User: The target is a PPC domain-containing protein from the Bacillus cereus group: MRGSLLGDDSLDVYKFTVAEPRNLHIAVQNENKIGMTWVLHHESDLQQYVAYGKEQGDSIIESYQAKPGTYYLYVYKYTNQNGTYQLSIN

The starting binder is a nanobody: QLQLVESGGGLVQPGGSLRLSCEASGFNFRFLVMYWYRQAPGKQRELVAFISPNGRTGYADSVKGRFTISRDNAKNTVYLQMNSLRPEDTAIYYCVTKVIRGGIIEEYWGKGTPVTVSS

Structure prediction before any mutation:
Amino acid sequence: MRGSLLGDDSLDVYKFTVAEPRNLHIAVQNENKIGMTWVLHHESDLQQYVAYGKEQGDSIIESYQAKPGTYYLYVYKYTNQNGTYQLSIN
Amino acid sequence: QLQLVESGGGLVQPGGSLRLSCEASGFNFRFLVMYWYRQAPGKQRELVAFISPNGRTGYADSVKGRFTISRDNAKNTVYLQMNSLRPEDTAIYYCVTKVIRGGIIEEYWGKGTPVTVSS
Repeated sequence: MRGSLLGDDSLDVYKFTVAEPRNLHIAVQNENKIGMTWVLHHESDLQQYVAYGKEQGDSIIESYQAKPGTYYLYVYKYTNQNGTYQLSIN
Repeated sequence: QLQLVESGGGLVQPGGSLRLSCEASGFNFRFLVMYWYRQAPGKQRELVAFISPNGRTGYADSVKGRFTISRDNAKNTVYLQMNSLRPEDTAIYYCVTKVIRGGIIEEYWGKGTPVTVSS
């Protein structure tokens, strides 16, 4: 999946469902080296993110042992820079 | 509820140093991008520095080489080490973060800690 964070568009939201327990591998390629990251939220926890991306070069990656339910992946920029990214959820 | 409490401001002579602290509570601090902003009298608020959960940092041009942002996740605290202070650094310094809930960016500001650089 390809996305962009341009101007005032500082947040992209991706919704997906996990039917049975599995390991998720989430990777975001930071194509323009901007100040961006991602966090993961499970529908049942209103107070906390359950995971965040770790930087390995231009990649922002984490594996997460997911319980069933609906997840929200937030890809966002924390600086005023503009850029594009590639997202994979495996 | 997320709370941010700054400390360490005060009066200092030009060329001096101060270290600001901001303790966060009510959220997983290690997940937060932390910011320092400042506002001088009669001026707009400006970004001074940021630090990401991955330790990536950035600075306003006016403070590069003089200010250092750092974090201690064990203490839920972000710091701003301010060296070689100048009168133009006089401002109220604010600790800031953003939390995304329900697809909305929620912005949190501390009450601010005043810094005065004067001979």

Where does it sit?

Expert: It covers a surface of strands and loops. CDR1 lies along target Q47 to Y52, CDR2 meets target Y52 to E55 plus Y78 and T79, and CDR3 rests on target L11, Y74 and Y76. Numbering is sequential along each chain, with no antibody scheme. Every structure and binding outcome here is computed, not measured.

User: The first round is N54→Q. I need a binder at least as good as the starting design. Does it clear that bar?

Expert: No, it is predicted to fall far short. In CDR2, N54 hydrogen-bonds to the backbone of target G53 and E55 and rests against target K54 and E55. The variant has no reliable pose. Glutamine's extra carbon may push the amide out of position. The starting design remains the incumbent, the best so far, on which each change is made.

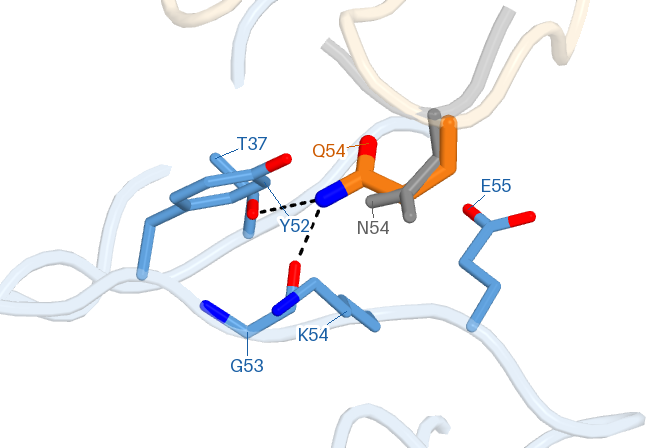
N54→Q near target G53, K54 and E55, with the old side chain gray, the new one orange and target residues blue. Throughout, dashed lines are the polar contacts of just the one model drawn; some don't hold up in repeat predictions, and the text doesn't count them.

User: Would F50→M bind less well than the incumbent?

Expert: Yes, far less well, by prediction. The ring of F50 in CDR2 lies against target Y78 and T79. The variant cannot be placed with confidence, but a flexible chain may be a poor substitute for that flat surface.

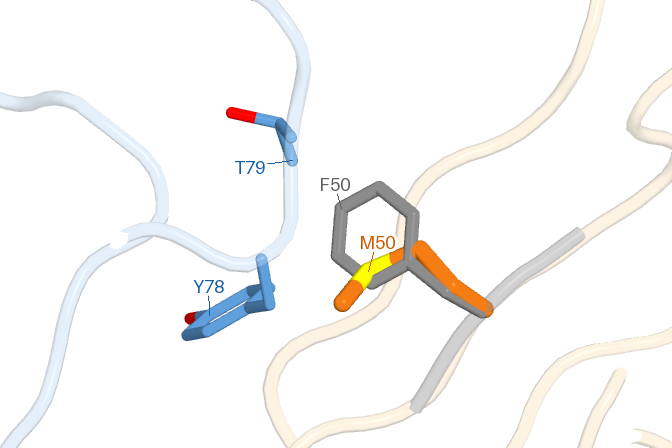
F50→M, overlaid on the earlier pose, beside target Y78 and T79.

User: What is the expected effect of N54→G?

Expert: It is expected to diminish binding. Glycine has no amide to offer the target backbone and makes no lasting contact. Binder R56 also loses its salt bridge to target E55, suggesting that N54 helps position its neighbor.

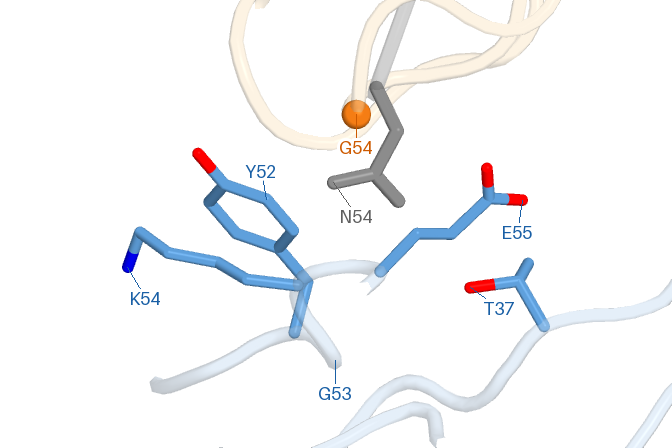
N54→G beside target G53, K54 and E55.

User: Is F27→Q worth synthesizing for tighter binding?

Expert: Likely yes: it is predicted to bind better and becomes the incumbent. F27 in CDR1 lies against target Q47, Q48 and Y49, whereas glutamine only grazes Q48. Binder N28 trades its backbone hydrogen bond to target Q48 for bonds to the backbone of target Q47 and Y49. Removing the ring may let CDR1 settle against this polar loop.

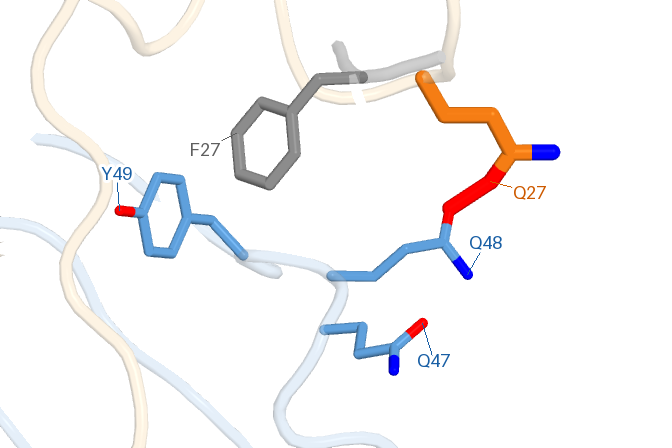
F27→Q beside target Q47, Q48 and Y49.

User: Tell me what Q27→S + R30→L does to affinity.

Expert: It lowers predicted affinity. In CDR1, serine loses Q27's faint contact with target Q48, while position 30 only brushes target Y52 with either side chain. Hydrogen bonds from binder N28 to the target Y49 backbone and binder R56 to the target I34 backbone disappear. Those losses may matter, but neither change can be blamed alone.

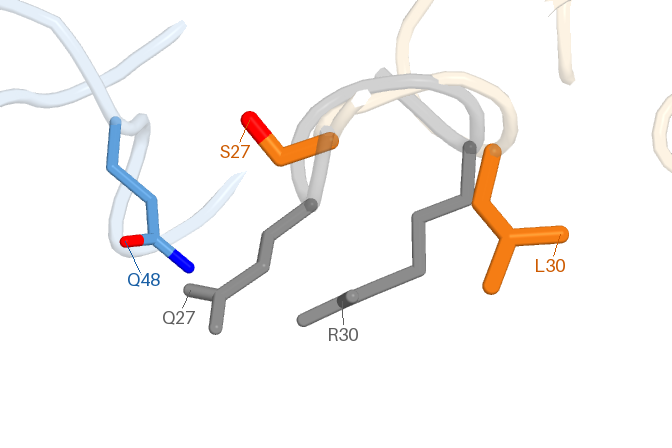
Q27→S + R30→L with target Q48.

User: Does I100→R at least match the incumbent?

Expert: No, the prediction puts it far below. I100 in CDR3 nestles against target L11, Y74 and Y76, and its backbone hydrogen-bonds to target H41 and Y49. No trustworthy pose emerges for the variant. A long, charged side chain probably suits this hydrophobic patch poorly.

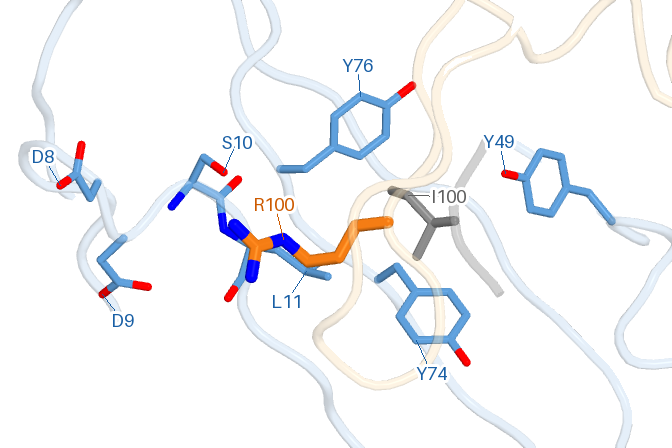
I100→R, overlaid on the earlier pose, near target L11, Y74 and Y76.

User: Would I105→L weaken binding?

Expert: No, it is predicted to bind better, and it is carried forward. I105 in CDR3 touches target L11; leucine keeps that contact and adds target Y76, although binder I100 loses touch with target L11. Branching farther from the backbone may fit this patch better.

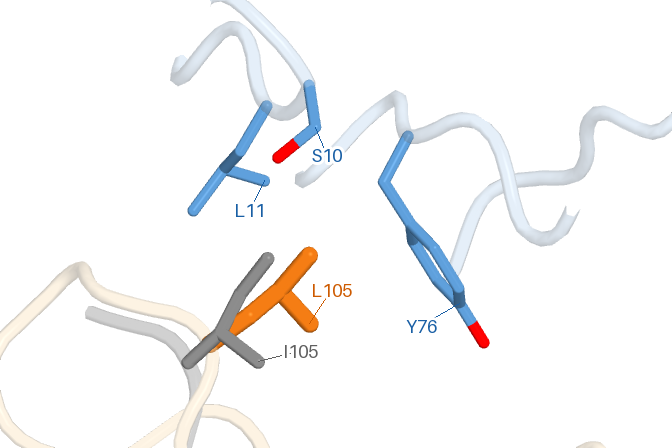
I105→L beside target S10, L11 and Y76.

User: What should I expect from N28→S + N54→Q?

Expert: A large drop in predicted binding. Binder N28 bonds to the backbone of target Q47 and Y49, while serine holds no stable contact. Binder Q54 keeps the bond to target G53 but loses those contacts N54 makes with target K54 and E55. Binder L105 also leaves target L11. Since N54→Q alone fares badly in the first round, it could explain much of this.

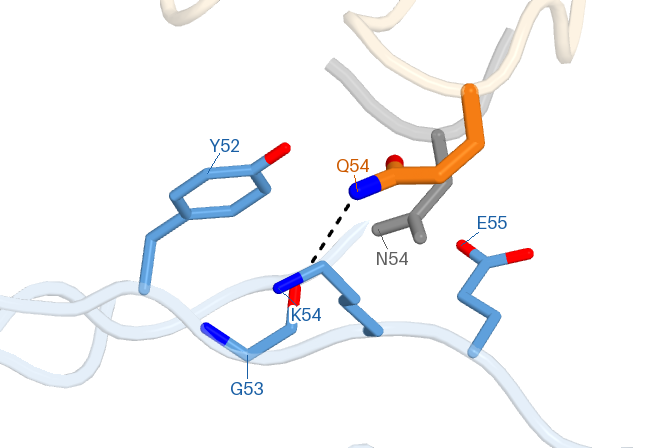
N54→Q beside target Y52, G53, K54 and E55.

User: Is P53→M worth making?

Expert: Probably, since modelled binding improves, and it becomes the incumbent. P53 in CDR2 touches target Y52; methionine also reaches target T37. Binder Q27 gains a hydrogen bond to the target Q47 backbone, while binder N28 loses its bonds to target Q47 and Y49 and its packing against Y49. The longer nonpolar side chain may help outweigh those losses.

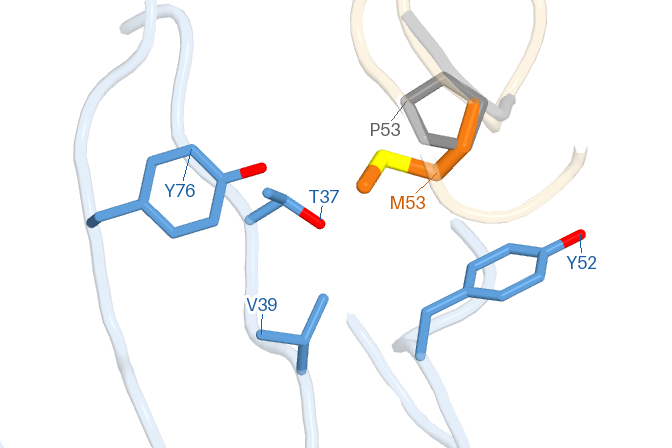
P53→M near target T37, V39 and Y52.

User: What does R56→E do to affinity?

Expert: It sharply lowers predicted affinity. R56 in CDR2 forms a salt bridge with target E55. The variant's pose is uncertain, but reversing the charge would plausibly turn attraction into repulsion.

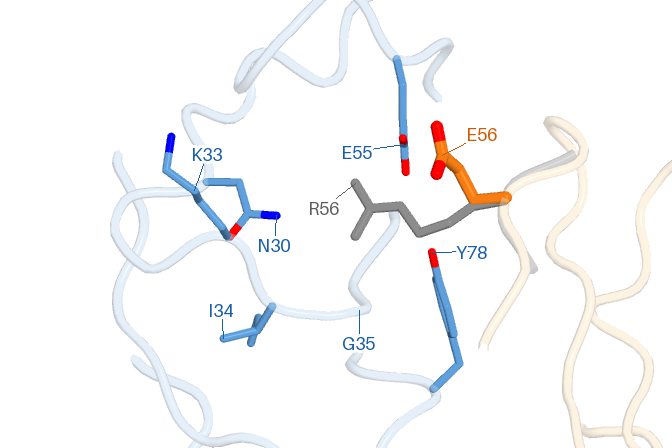
R56→E near target I34, E55 and Y78.

User: Is R56→I at least as good as the incumbent?

Expert: No, it is predicted to be much worse. Isoleucine cannot form the salt bridge to target E55, and no dependable pose results. As it is neutral, repulsion alone seems unlikely to explain this position's sensitivity.

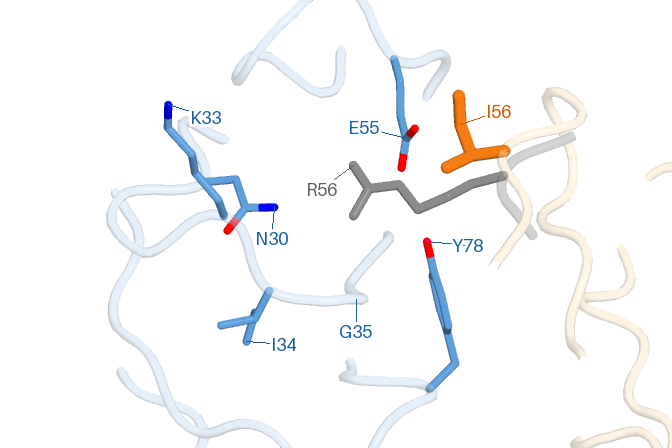
R56→I near target I34, E55 and Y78.

User: Would R56→Y bind less well?

Expert: Yes, computed binding is far weaker. Tyrosine offers bulk and a hydroxyl but no positive charge for target E55, and its placement is again unreliable. All three replacements point to a need for the salt bridge.

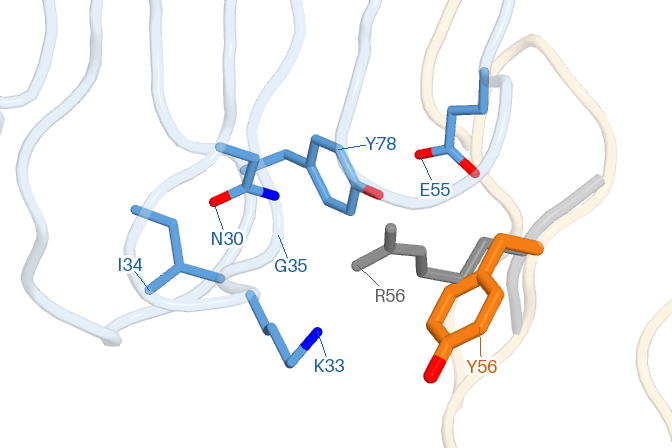
R56→Y, overlaid on the earlier pose, near target I34, E55 and Y78.

User: What is the expected effect of F31→E + G103→Y?

Expert: Binding is expected to weaken. F31 in CDR1 spans target Y49, V50, A51 and Y52, and glutamate keeps only the two tyrosines. In CDR3, G103 skims target L11, V13 and Y74, while tyrosine sits against V13. Lost hydrophobic cover at binder position 31 is a plausible cause, though this round does not separate the changes.

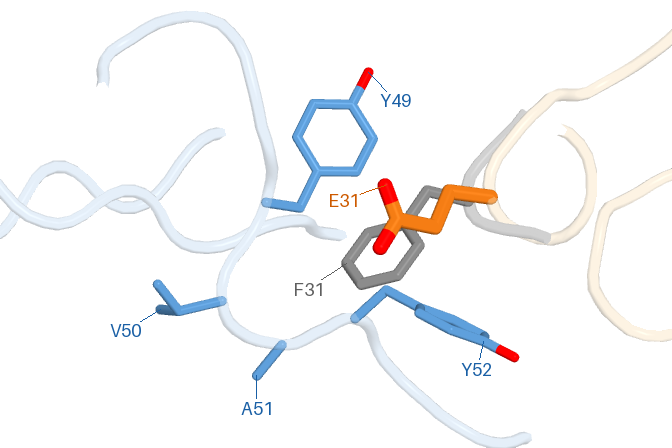
F31→E beside target Y49, V50, A51 and Y52.

User: Is F50→I worth synthesizing?

Expert: No, it is predicted to bind far worse. Isoleucine does not maintain F50's contact with target Y78 and T79. The binder shifts, and its Q27 loses the bond to target Q47. Together with the methionine result, this suggests that hydrophobicity without the ring is insufficient.

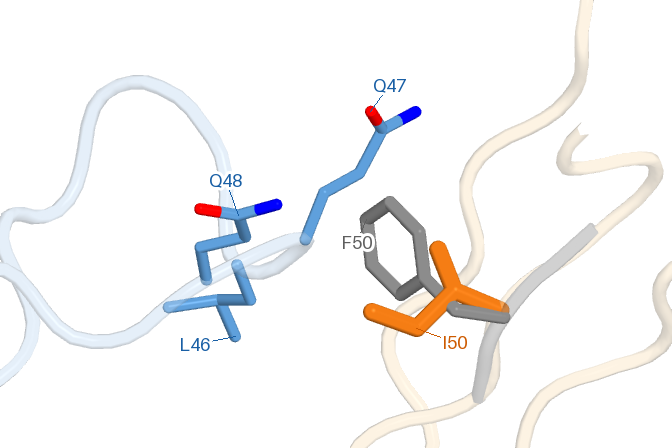
F50→I, with the old binder overlaid on the new pose, and target L46, Q47 and Q48.

User: Tell me what I100→V + I104→R does to affinity.

Expert: It raises predicted affinity, and both CDR3 changes join the incumbent. I100 touches target Y74 and Y76; valine touches target L11 and Y74 and keeps the backbone hydrogen bond to target Y49. Binder position 104 only grazes target L11 before and after. The smaller valine may fit better, or arginine may suit a peripheral position, but the contacts do not settle which.

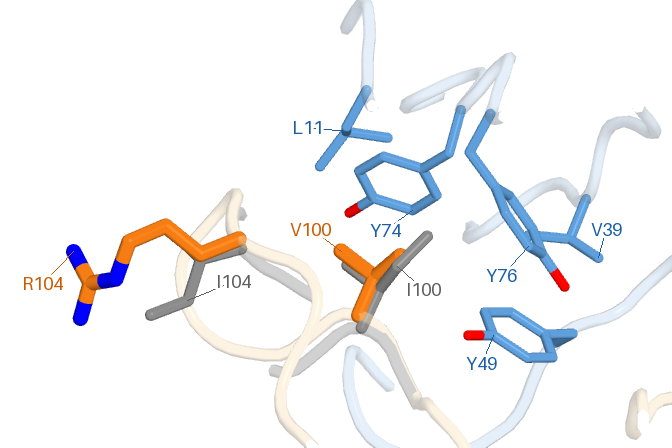
I100→V + I104→R near target L11, Y49, Y74 and Y76.

User: Does N54→P hold up against the incumbent?

Expert: No, it falls far short in the prediction. Proline still touches target E55 but cannot donate N54's hydrogen bonds. Binder M53 gains contact with target V39, while binder G26 and N28 lose backbone bonds to target Q48. As with glutamine and glycine, the likely problem is the lack of a precisely placed amide.

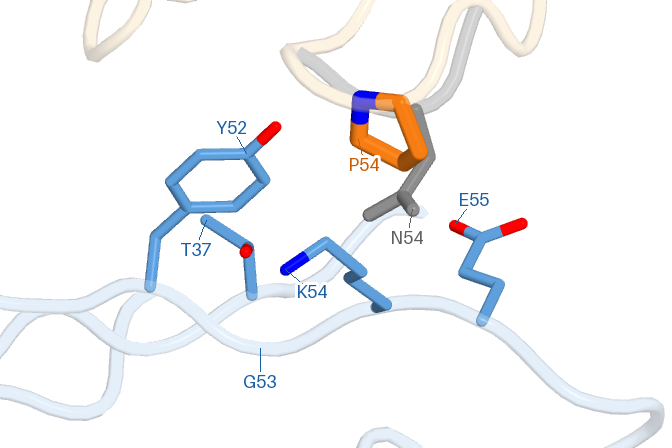
N54→P beside target G53, K54 and E55.

User: Would M53→E bind less well than the incumbent?

Expert: Yes, it is predicted to bind much less well. Methionine rests on target T37 and Y52, whereas glutamate scarcely reaches target Y52 and E55. The pose moves: binder V100 gains target V39 and Y76, and binder G102 bonds to the target L46 backbone, but CDR1 loses hydrogen bonds to target Q47 and Q48. Lost nonpolar packing and a negative charge near target E55 may both contribute.

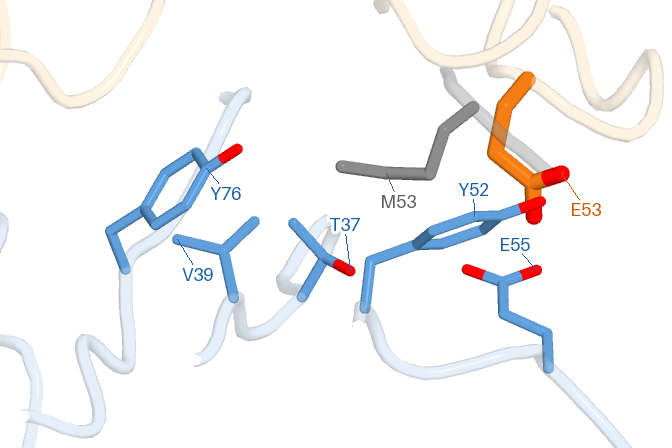
M53→E near target T37, Y52 and E55.

User: Which design is best overall?

Expert: The one carrying F27→Q + P53→M + I100→V + I104→R + I105→L. It is predicted to bind far better than the start, with a confidently modelled interface.

Its sequence is: QLQLVESGGGLVQPGGSLRLSCEASGQNFRFLVMYWYRQAPGKQRELVAFISMNGRTGYADSVKGRFTISRDNAKNTVYLQMNSLRPEDTAIYYCVTKVVRGGRLEEYWGKGTPVTVSS

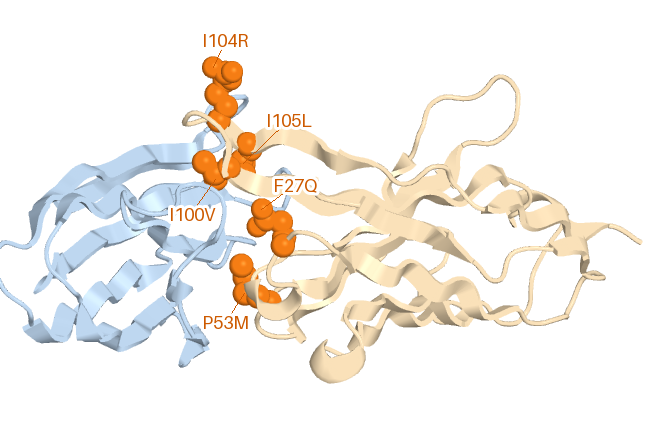
The final complex, with the target pale blue, the binder pale orange and side chains that differ from the start as orange spheres.

User: What does this target want from a binder?

Expert: In CDR2, the predictions favor an aromatic F50 against target Y78 and T79, a long nonpolar M53 across target T37 and Y52, the short amide of N54 on the backbone of target G53 and E55, and a positive R56 paired with target E55. Binder V33, Y35 and S52 also meet target Y78, though no round tests them.

In CDR1, they favor glutamine over phenylalanine at 27, hydrogen bonds to target Q47 and Q48, and probably the ring of F31 along target Y49 to Y52. In CDR3, they favor aliphatic side chains at 100 and 105 against target L11, Y74 and Y76, with V100 supported only alongside R104.

They argue against glutamate at binder position 53, arginine at 100, and giving up the ring at 50, the asparagine at 54 or the positive charge at 56.